Antibody Fv designs against a Nocardia EndoU domain protein

An aspartate on an acidic helix marks the center of this site, with more carboxylates beside it, a hydrophobic patch further along and loops on the flank. The target is a bacterial EndoU nuclease domain-containing protein from Nocardia, possibly just one domain of it, and the binder is an antibody Fv. Nothing here is measured: the structures and outcomes all come from structure prediction.

Target sequence: MTQGSEDYILGKHIKDAANYDASKGTWPDGTTGEDLDDLAEAAENSPARGPNKDGNFEREIDAGKTIGSVPEQLGGHVTTRYKVVTDRFGGVITMYPIP

Starting Fv: VH: EVQLVESGGGLVQPGGSLRLSCAASGFTDGISVTHWVRQAPGKGLEWVARIMDVPSVTRYADSVKGRFTISADTSKNTAYLQMNSLRAEDTAVYYCSRWELDVGSYRIVWGQGTLVTVSS VL: DIQMTQSPSSLSASVGDRVTITCRASQDIYNYLAWYQQKPGKAPKLLIYSASTLQSGVPSRFSGSRSGTDFTLTISSLQPEDFATYYCQQYHYSPYTFGQGTKVEIK

In silico complex, binder last:
């Protein structure tokens, strides 16, 4: 995962971050870049869907343990599932918890 | 109350094997990462390995890669370090540390350590 | 690998002194830095994580700060129980390297 992708993900999906996006799922406050790398690596074994409207590929995985929370508009509940979005070369663009 | 207890240390000859255990209790359900860190006599701290328990993803220090294997049994809340092809420079107190991350909290706990001595 | 250069290696101080220990990372580690205290024969004790967040139960005389890749642990008024060895650790990427340690001794 590139440093730019990591910065984007942490800035959008950690609740206290400056660019936090409440319309998307939220990672735990202590989540690091290497934690996200590990979760992205685990998702490589899940089938990709795509390309989407942006030309990217999406993988959904169930970790089987709580990994974050769903968007507040969906109740903000904890979830075991997350999504990883990659380009056509497999570069990670973003990732976040999902219902 | 949260607790980590290491076990399995002892005296072993070069080329031998040991398995260390790190039993956890009192932790909540969530993403957790267990680390092994070692300290040779009179020396500083050296990170050895980590495992994210679910999904299972492992990372190793170069000095142990290929010889040590970290694993976890989530049903027993226990992590393991299988140490093979042991060398004199592996002599150390081995600590486990567990990082449990959930929404709005952050927890890091260390065990008491277990001594591994590799000597002829 | 990310190297952590910790200084000083040792220092002598009196009760009540202000003590400053520094770590420099060889590359950007953001706020992914922890400070530990270790006494002989005991496991490391977490003092500070995320560069500046004080662990629950740790006295307020301990503080941490960051300027770029330079990190500082400060003890504002040294107490008898603070004589120990202190380590920094980066946890941005593996290997999760430690500084070599700073031994704080009674003068």

Binder residues carry HC (heavy chain) or LC (light chain), and residues without either label belong to the target. Numbering is sequential along each chain.

The central aspartate is D38. At the start, HC R50 forms salt bridges with D35 and D38, and HC R59 with E34, D38 and E41. HC M52 and HC P55 lie against L39, CDR-H1 meets the loop at T66 and I67, and LC CDR-L3 surrounds E34. Each variant is built on the running best and compared with it.

The HC D29K, HC L101F and LC Y32R variant is predicted to bind about as tightly as the starting design. HC K29 gains a backbone hydrogen bond with T66, and HC F101 reaches P28, T66 and V78. LC R32 keeps the tyrosine's contact with L10 but loses T32 and the hydrogen bond to the T31 backbone. Gains and losses may cancel, and the running best is unchanged.

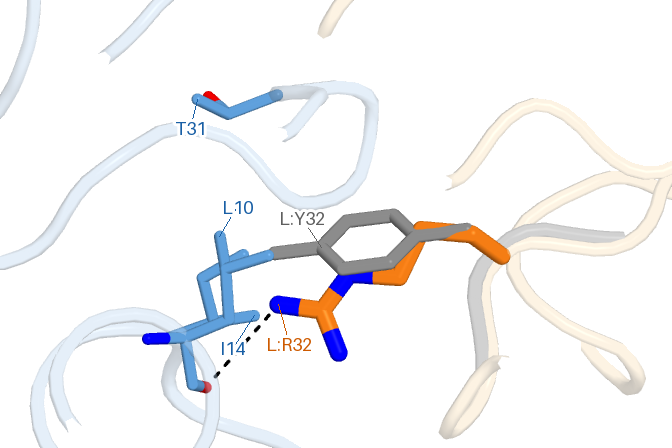
LC Y32R near target L10, I14 and T31, with the old binder laid onto the new pose, the old side chain gray, the new one orange and the target blue. Only one of the repeated predictions is pictured each time, with dashes for its possible hydrogen bonds; the text follows the consensus of the predictions, so the two can differ.

After HC R59H, HC L101F and LC H92L, the modelled interface is plausibly less stable, and the variant is dropped. No reliable pose emerges. Histidine is shorter than arginine and mostly neutral, so losing the bridges to E34, D38 and E41 is a likely cause, though the mutations are not separated.

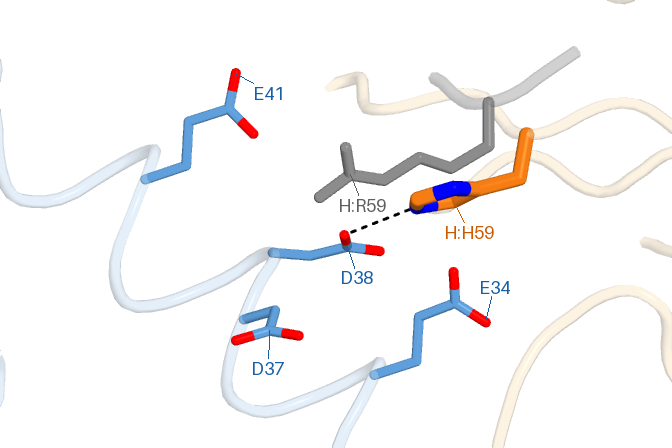
HC R59H with target E34, D37, D38 and E41.

For predicted binding, HC V54L, HC L101V, HC D102E and LC Y91G make the binder inferior to the running best. The variant cannot be placed with confidence and is set aside. Glycine removes the LC Y91 ring that rests on T32, which may matter. HC V54 lies against K65 beforehand, while the two CDR-H3 residues only graze the target.

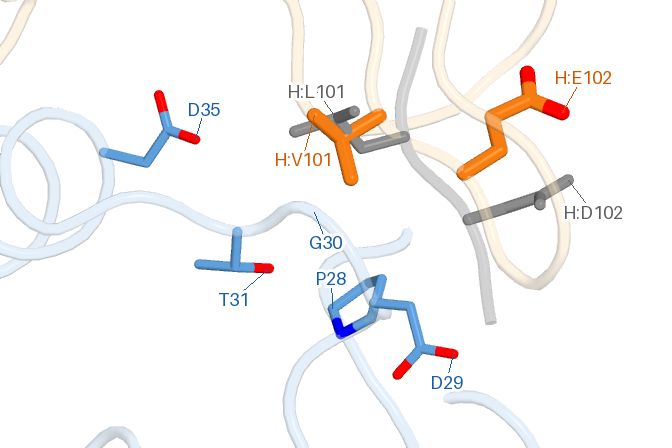
HC L101V and HC D102E with target P28, D29, G30, T31 and D35.

Applied to the running best, HC D102L and HC Y106F favor binding in the prediction, and both are carried forward. The contacts hardly explain why: HC L102 grazes P28 as the aspartate does, and HC F106 sits on G30 as the tyrosine does. Shedding a negative charge and a hydroxyl may make CDR-H3 easier to bury against an acidic target.

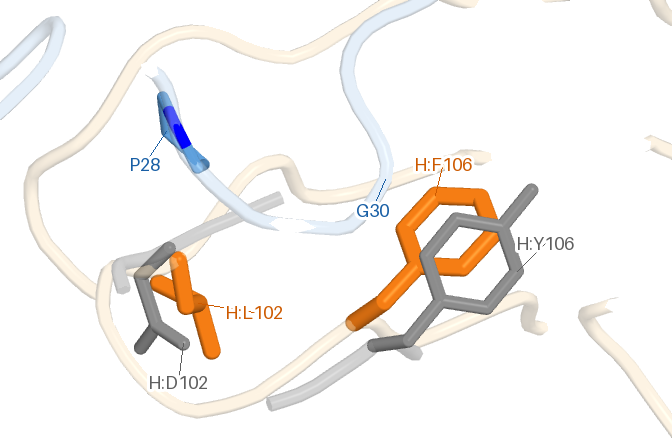
HC Y106F and HC D102L with target P28 and G30.

The binder with HC R59L and HC V103L is a far weaker predicted hit than the running best and is discarded. It has no dependable pose. Leucine cannot replace the salt bridges of HC R59, and the larger HC L103 might crowd G68 and V78, where the valine rests. The lost charge is the more obvious suspect.

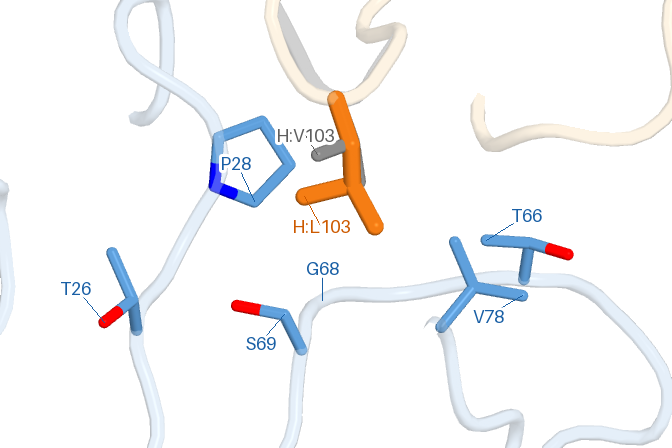
HC V103L with target T26, P28, T66, G68, S69 and V78.

The HC V54I, HC P55F and LC Y93K variant is predicted to bind far more tightly and becomes the running best. HC F55 keeps the proline's contacts with L39 and A42 and extends to I61 and A63, covering more of the hydrophobic patch. LC K93 stays against E34 and adds a salt bridge with E6 and a hydrogen bond to Q3. HC I54 draws back from K65 and only brushes A63. Elsewhere, HC R59 gains a bridge with D37 and HC D53 loses its bridge with K65. The ring and the lysine both suit their surroundings, but their shares of the gain are unknown.

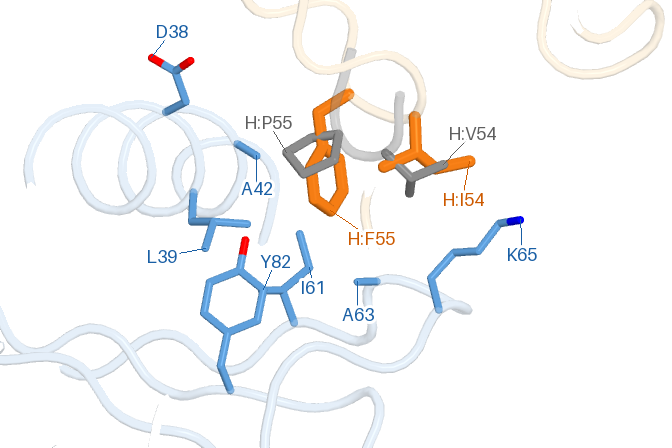
HC P55F and HC V54I with target D38, L39, A42, I61, A63, K65 and Y82.

With HC R50N and LC K93R, the computed interface is plausibly far less stable, so neither is kept. The pose is too uncertain to read. Arginine preserves the charge of LC K93, whereas asparagine removes the charge that pairs HC R50 with D35 and D38, making it the likelier cause.

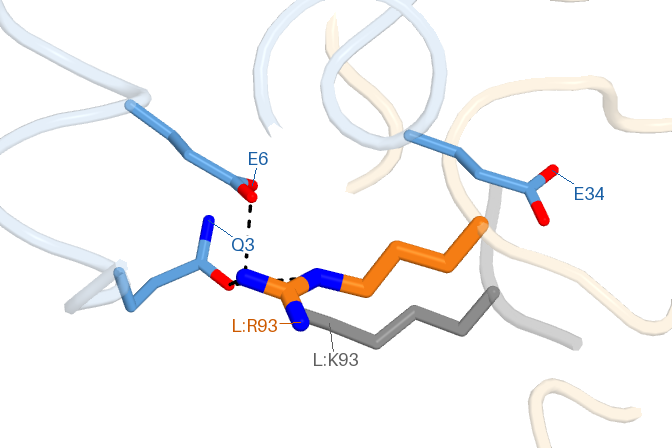
LC K93R with target Q3, E6 and E34.

HC V57I, HC F106L and LC H92D presumably leave the binder inferior to the running best in predicted binding, and they are dropped. HC I57 touches D38 and E41 just as the valine does. HC L106 loses the ring's steady contact with G30, and LC D92 puts a negative charge near E34. Either could account for the decline, and the bridge from HC R59 to D37 also disappears.

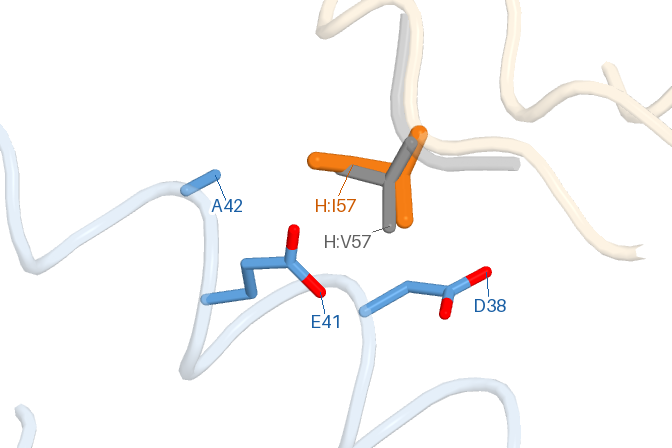
HC V57I with target D38, E41 and A42.

On the running best, HC I31Y, HC V57D and HC R59N are predicted to strongly disfavor binding and are not adopted. HC Y31 keeps I67 and adds a backbone hydrogen bond with T66. However, HC N59 gives up the bridges with E34, D37 and D38, and HC D57 sits close to the like charges of D38 and E41. Trading attraction for repulsion along the acidic helix probably outweighs the added bond.

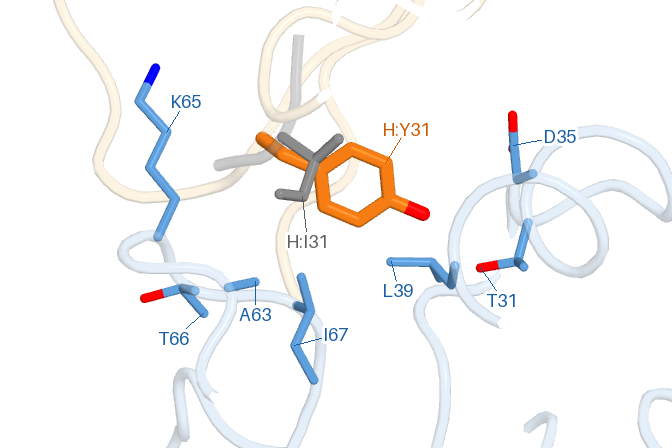
HC I31Y with target T31, D35, L39, A63, K65, T66 and I67.

The binder with HC F27A, HC M52L, LC Y30A and LC Y32D is a comparable hit in the model, and the running best stands. HC L52 keeps D38 and L39 but not D35. HC F27 and LC Y30 have little or no target contact to lose. LC D32 gives up the hydrogen bond to T31 and only skims T32, and LC K93 loses its bridge with E6. These contacts seem dispensable here, or are offset by a regained backbone bond between HC I31 and T66.

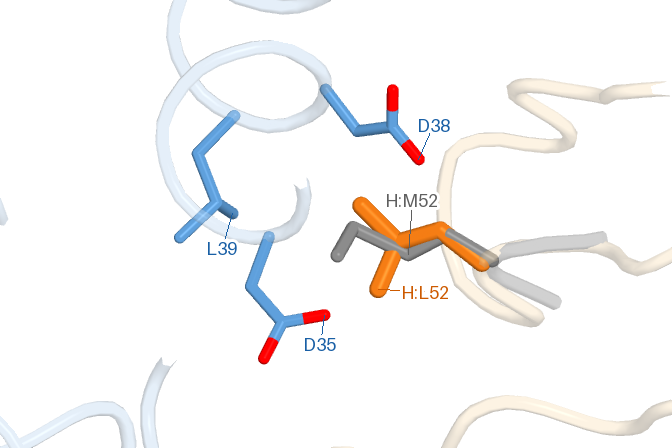
HC M52L with target D35, D38 and L39.

The HC F55L and LC Y96E variant is expected to bind about as tightly as the running best and does not replace it. HC L55 holds A42 and A63 but loses L39 and I61, while LC E96 loses the tyrosine's hydrogen bond and packing with E34. The even result is hard to explain from these losses, though the returning bridge between HC D53 and K65 may compensate.

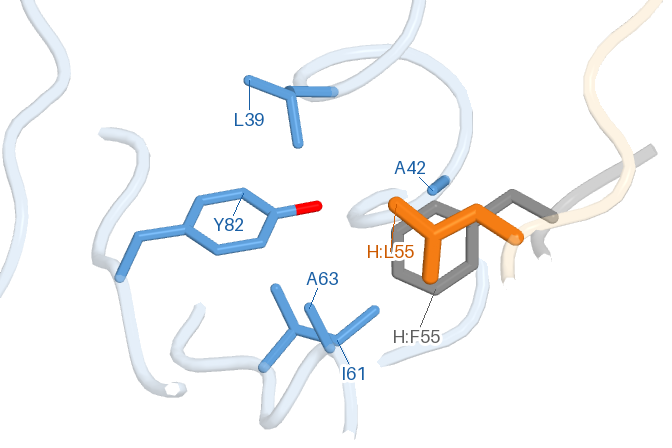
HC F55L with target L39, A42, I61, A63 and Y82.

After HC F27Y, HC I54M, HC V57I and LC Y30N, the predicted interface is plausibly more stable, and this variant becomes the running best. HC Y27 lies against K65, where the phenylalanine makes no steady contact. HC I57 adds A42 to D38 and E41, and the HC D29 side chain now hydrogen bonds with T66. HC M54 still only brushes A63, and LC N30 is clear of the target. The added packing may explain the gain, but HC V57I also appears in an earlier, weaker variant and cannot be credited alone.

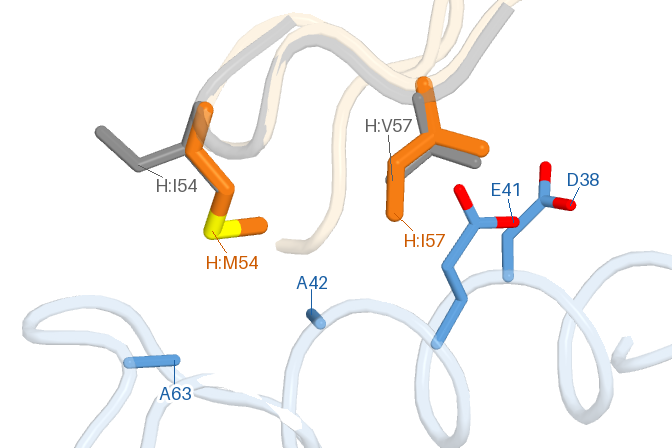
HC V57I and HC I54M with target D38, E41, A42 and A63.

In predicted binding, HC G30V, HC F55P and HC R98Q make the binder far inferior to the running best, which stays. HC P55 retains A42 but loses L39 and A63, uncovering much of the patch. HC V30 gains contact with T66, though replacing glycine may strain CDR-H1, and HC D29 trades side-chain bonds to T66 for backbone ones. HC Q98 removes a like charge near K65, yet any benefit is hidden.

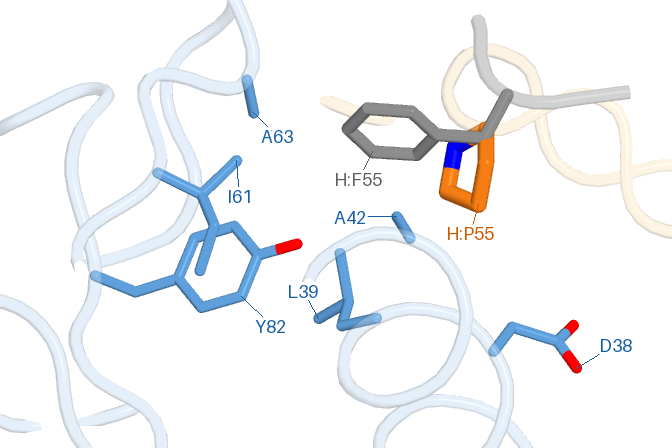
HC F55P with target D38, L39, A42, I61, A63 and Y82.

Applied together, HC Y27F, HC L102E, LC Y32Q and LC Y91N disfavor binding in the model and are left behind. HC F27 loses K65, and LC N91 keeps only a slight touch on T32. LC Q32 stays on T32 but moves its hydrogen bond from the T31 backbone to that of G33. HC E102 brings a negative charge back beside P28. Thinner packing and the added charge may both contribute.

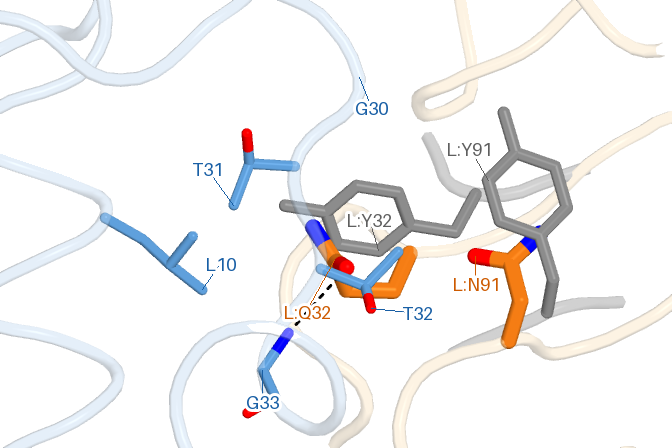
LC Y32Q and LC Y91N with target L10, G30, T31, T32 and G33.

The binder with HC Y27W and LC H92N is predicted to be a hit comparable to the running best, which is retained. HC W27 only skims K65, while HC M54 settles onto A63 and HC R98 is no longer close to K65. LC N92, like the histidine, hardly engages E34. These small shifts at the rim appear to balance.

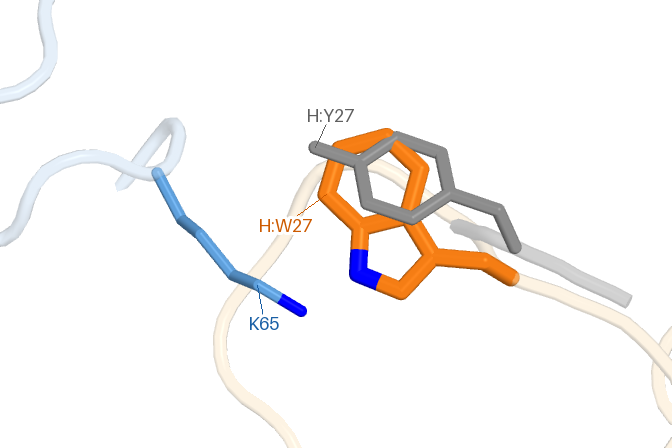
HC Y27W with target K65.

The HC R50H and LC K93H variant is predicted to bind less tightly than the running best and is not kept. HC H50 touches E34 and hydrogen bonds to D38, but the salt bridges with D35 and D38 are gone. LC H93 likewise turns the bridge with E6 into a hydrogen bond and loses Q3. Mostly neutral histidines seem to be poor substitutes for full charges here.

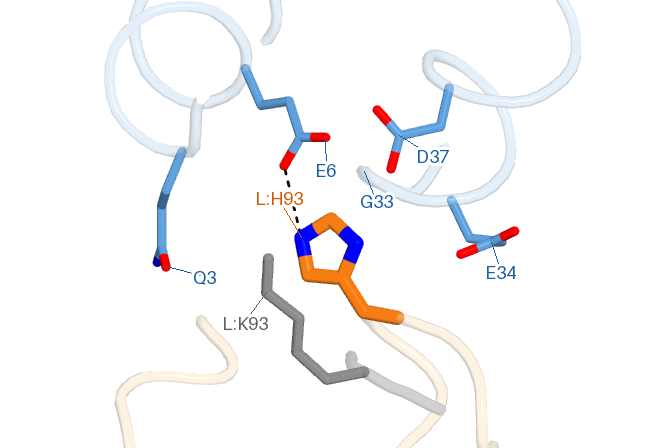
LC K93H with target Q3, E6, G33, E34 and D37.

The best design overall carries HC F27Y, HC V54M, HC P55F, HC V57I, HC D102L, HC Y106F, LC Y30N and LC Y93K. It is predicted to bind far better than the starting Fv, with a confidently modelled interface.

Final Fv: VH: EVQLVESGGGLVQPGGSLRLSCAASGYTDGISVTHWVRQAPGKGLEWVARIMDMFSITRYADSVKGRFTISADTSKNTAYLQMNSLRAEDTAVYYCSRWELLVGSFRIVWGQGTLVTVSS VL: DIQMTQSPSSLSASVGDRVTITCRASQDINNYLAWYQQKPGKAPKLLIYSASTLQSGVPSRFSGSRSGTDFTLTISSLQPEDFATYYCQQYHKSPYTFGQGTKVEIK

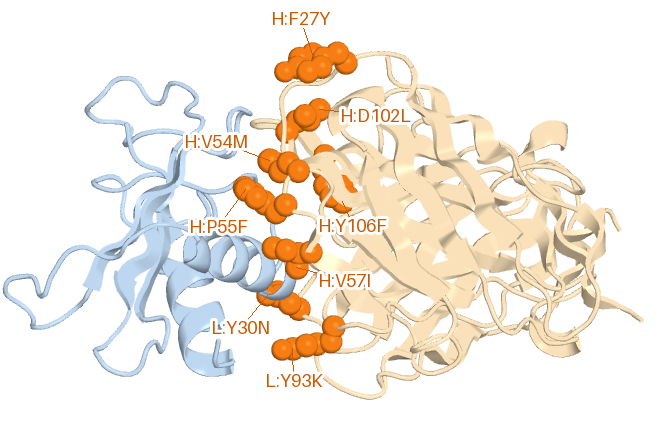
The final complex, with the target pale blue, the binder pale orange and the side chains that differ from the start as orange spheres.

The predictions favor long, positively charged side chains facing the acidic helix: HC R50 for D35 and D38, and HC R59 for E34, D37 and D38. Every variant replacing either arginine fares worse, although each carries other mutations too. Beside them, the models favor a sizeable hydrophobic residue at HC 55 over L39, A42 and A63, with phenylalanine preferred to proline and leucine apparently tolerated, and nonpolar side chains at HC 52 and HC 57.

Around that core, the favored design has LC K93 toward E6 and Q3, LC S94 and LC Y96 at E34, and aromatic rings at HC 27 on K65, HC 106 on G30 and LC 91 on T32. LC 30 and LC 32 appear more forgiving. The predictions argue against neutralizing the arginines, shrinking the rings at HC 106 or LC 91, and placing acids at HC 57, HC 102 or LC 92, although a variant with acid at LC 32 or LC 96 can break even.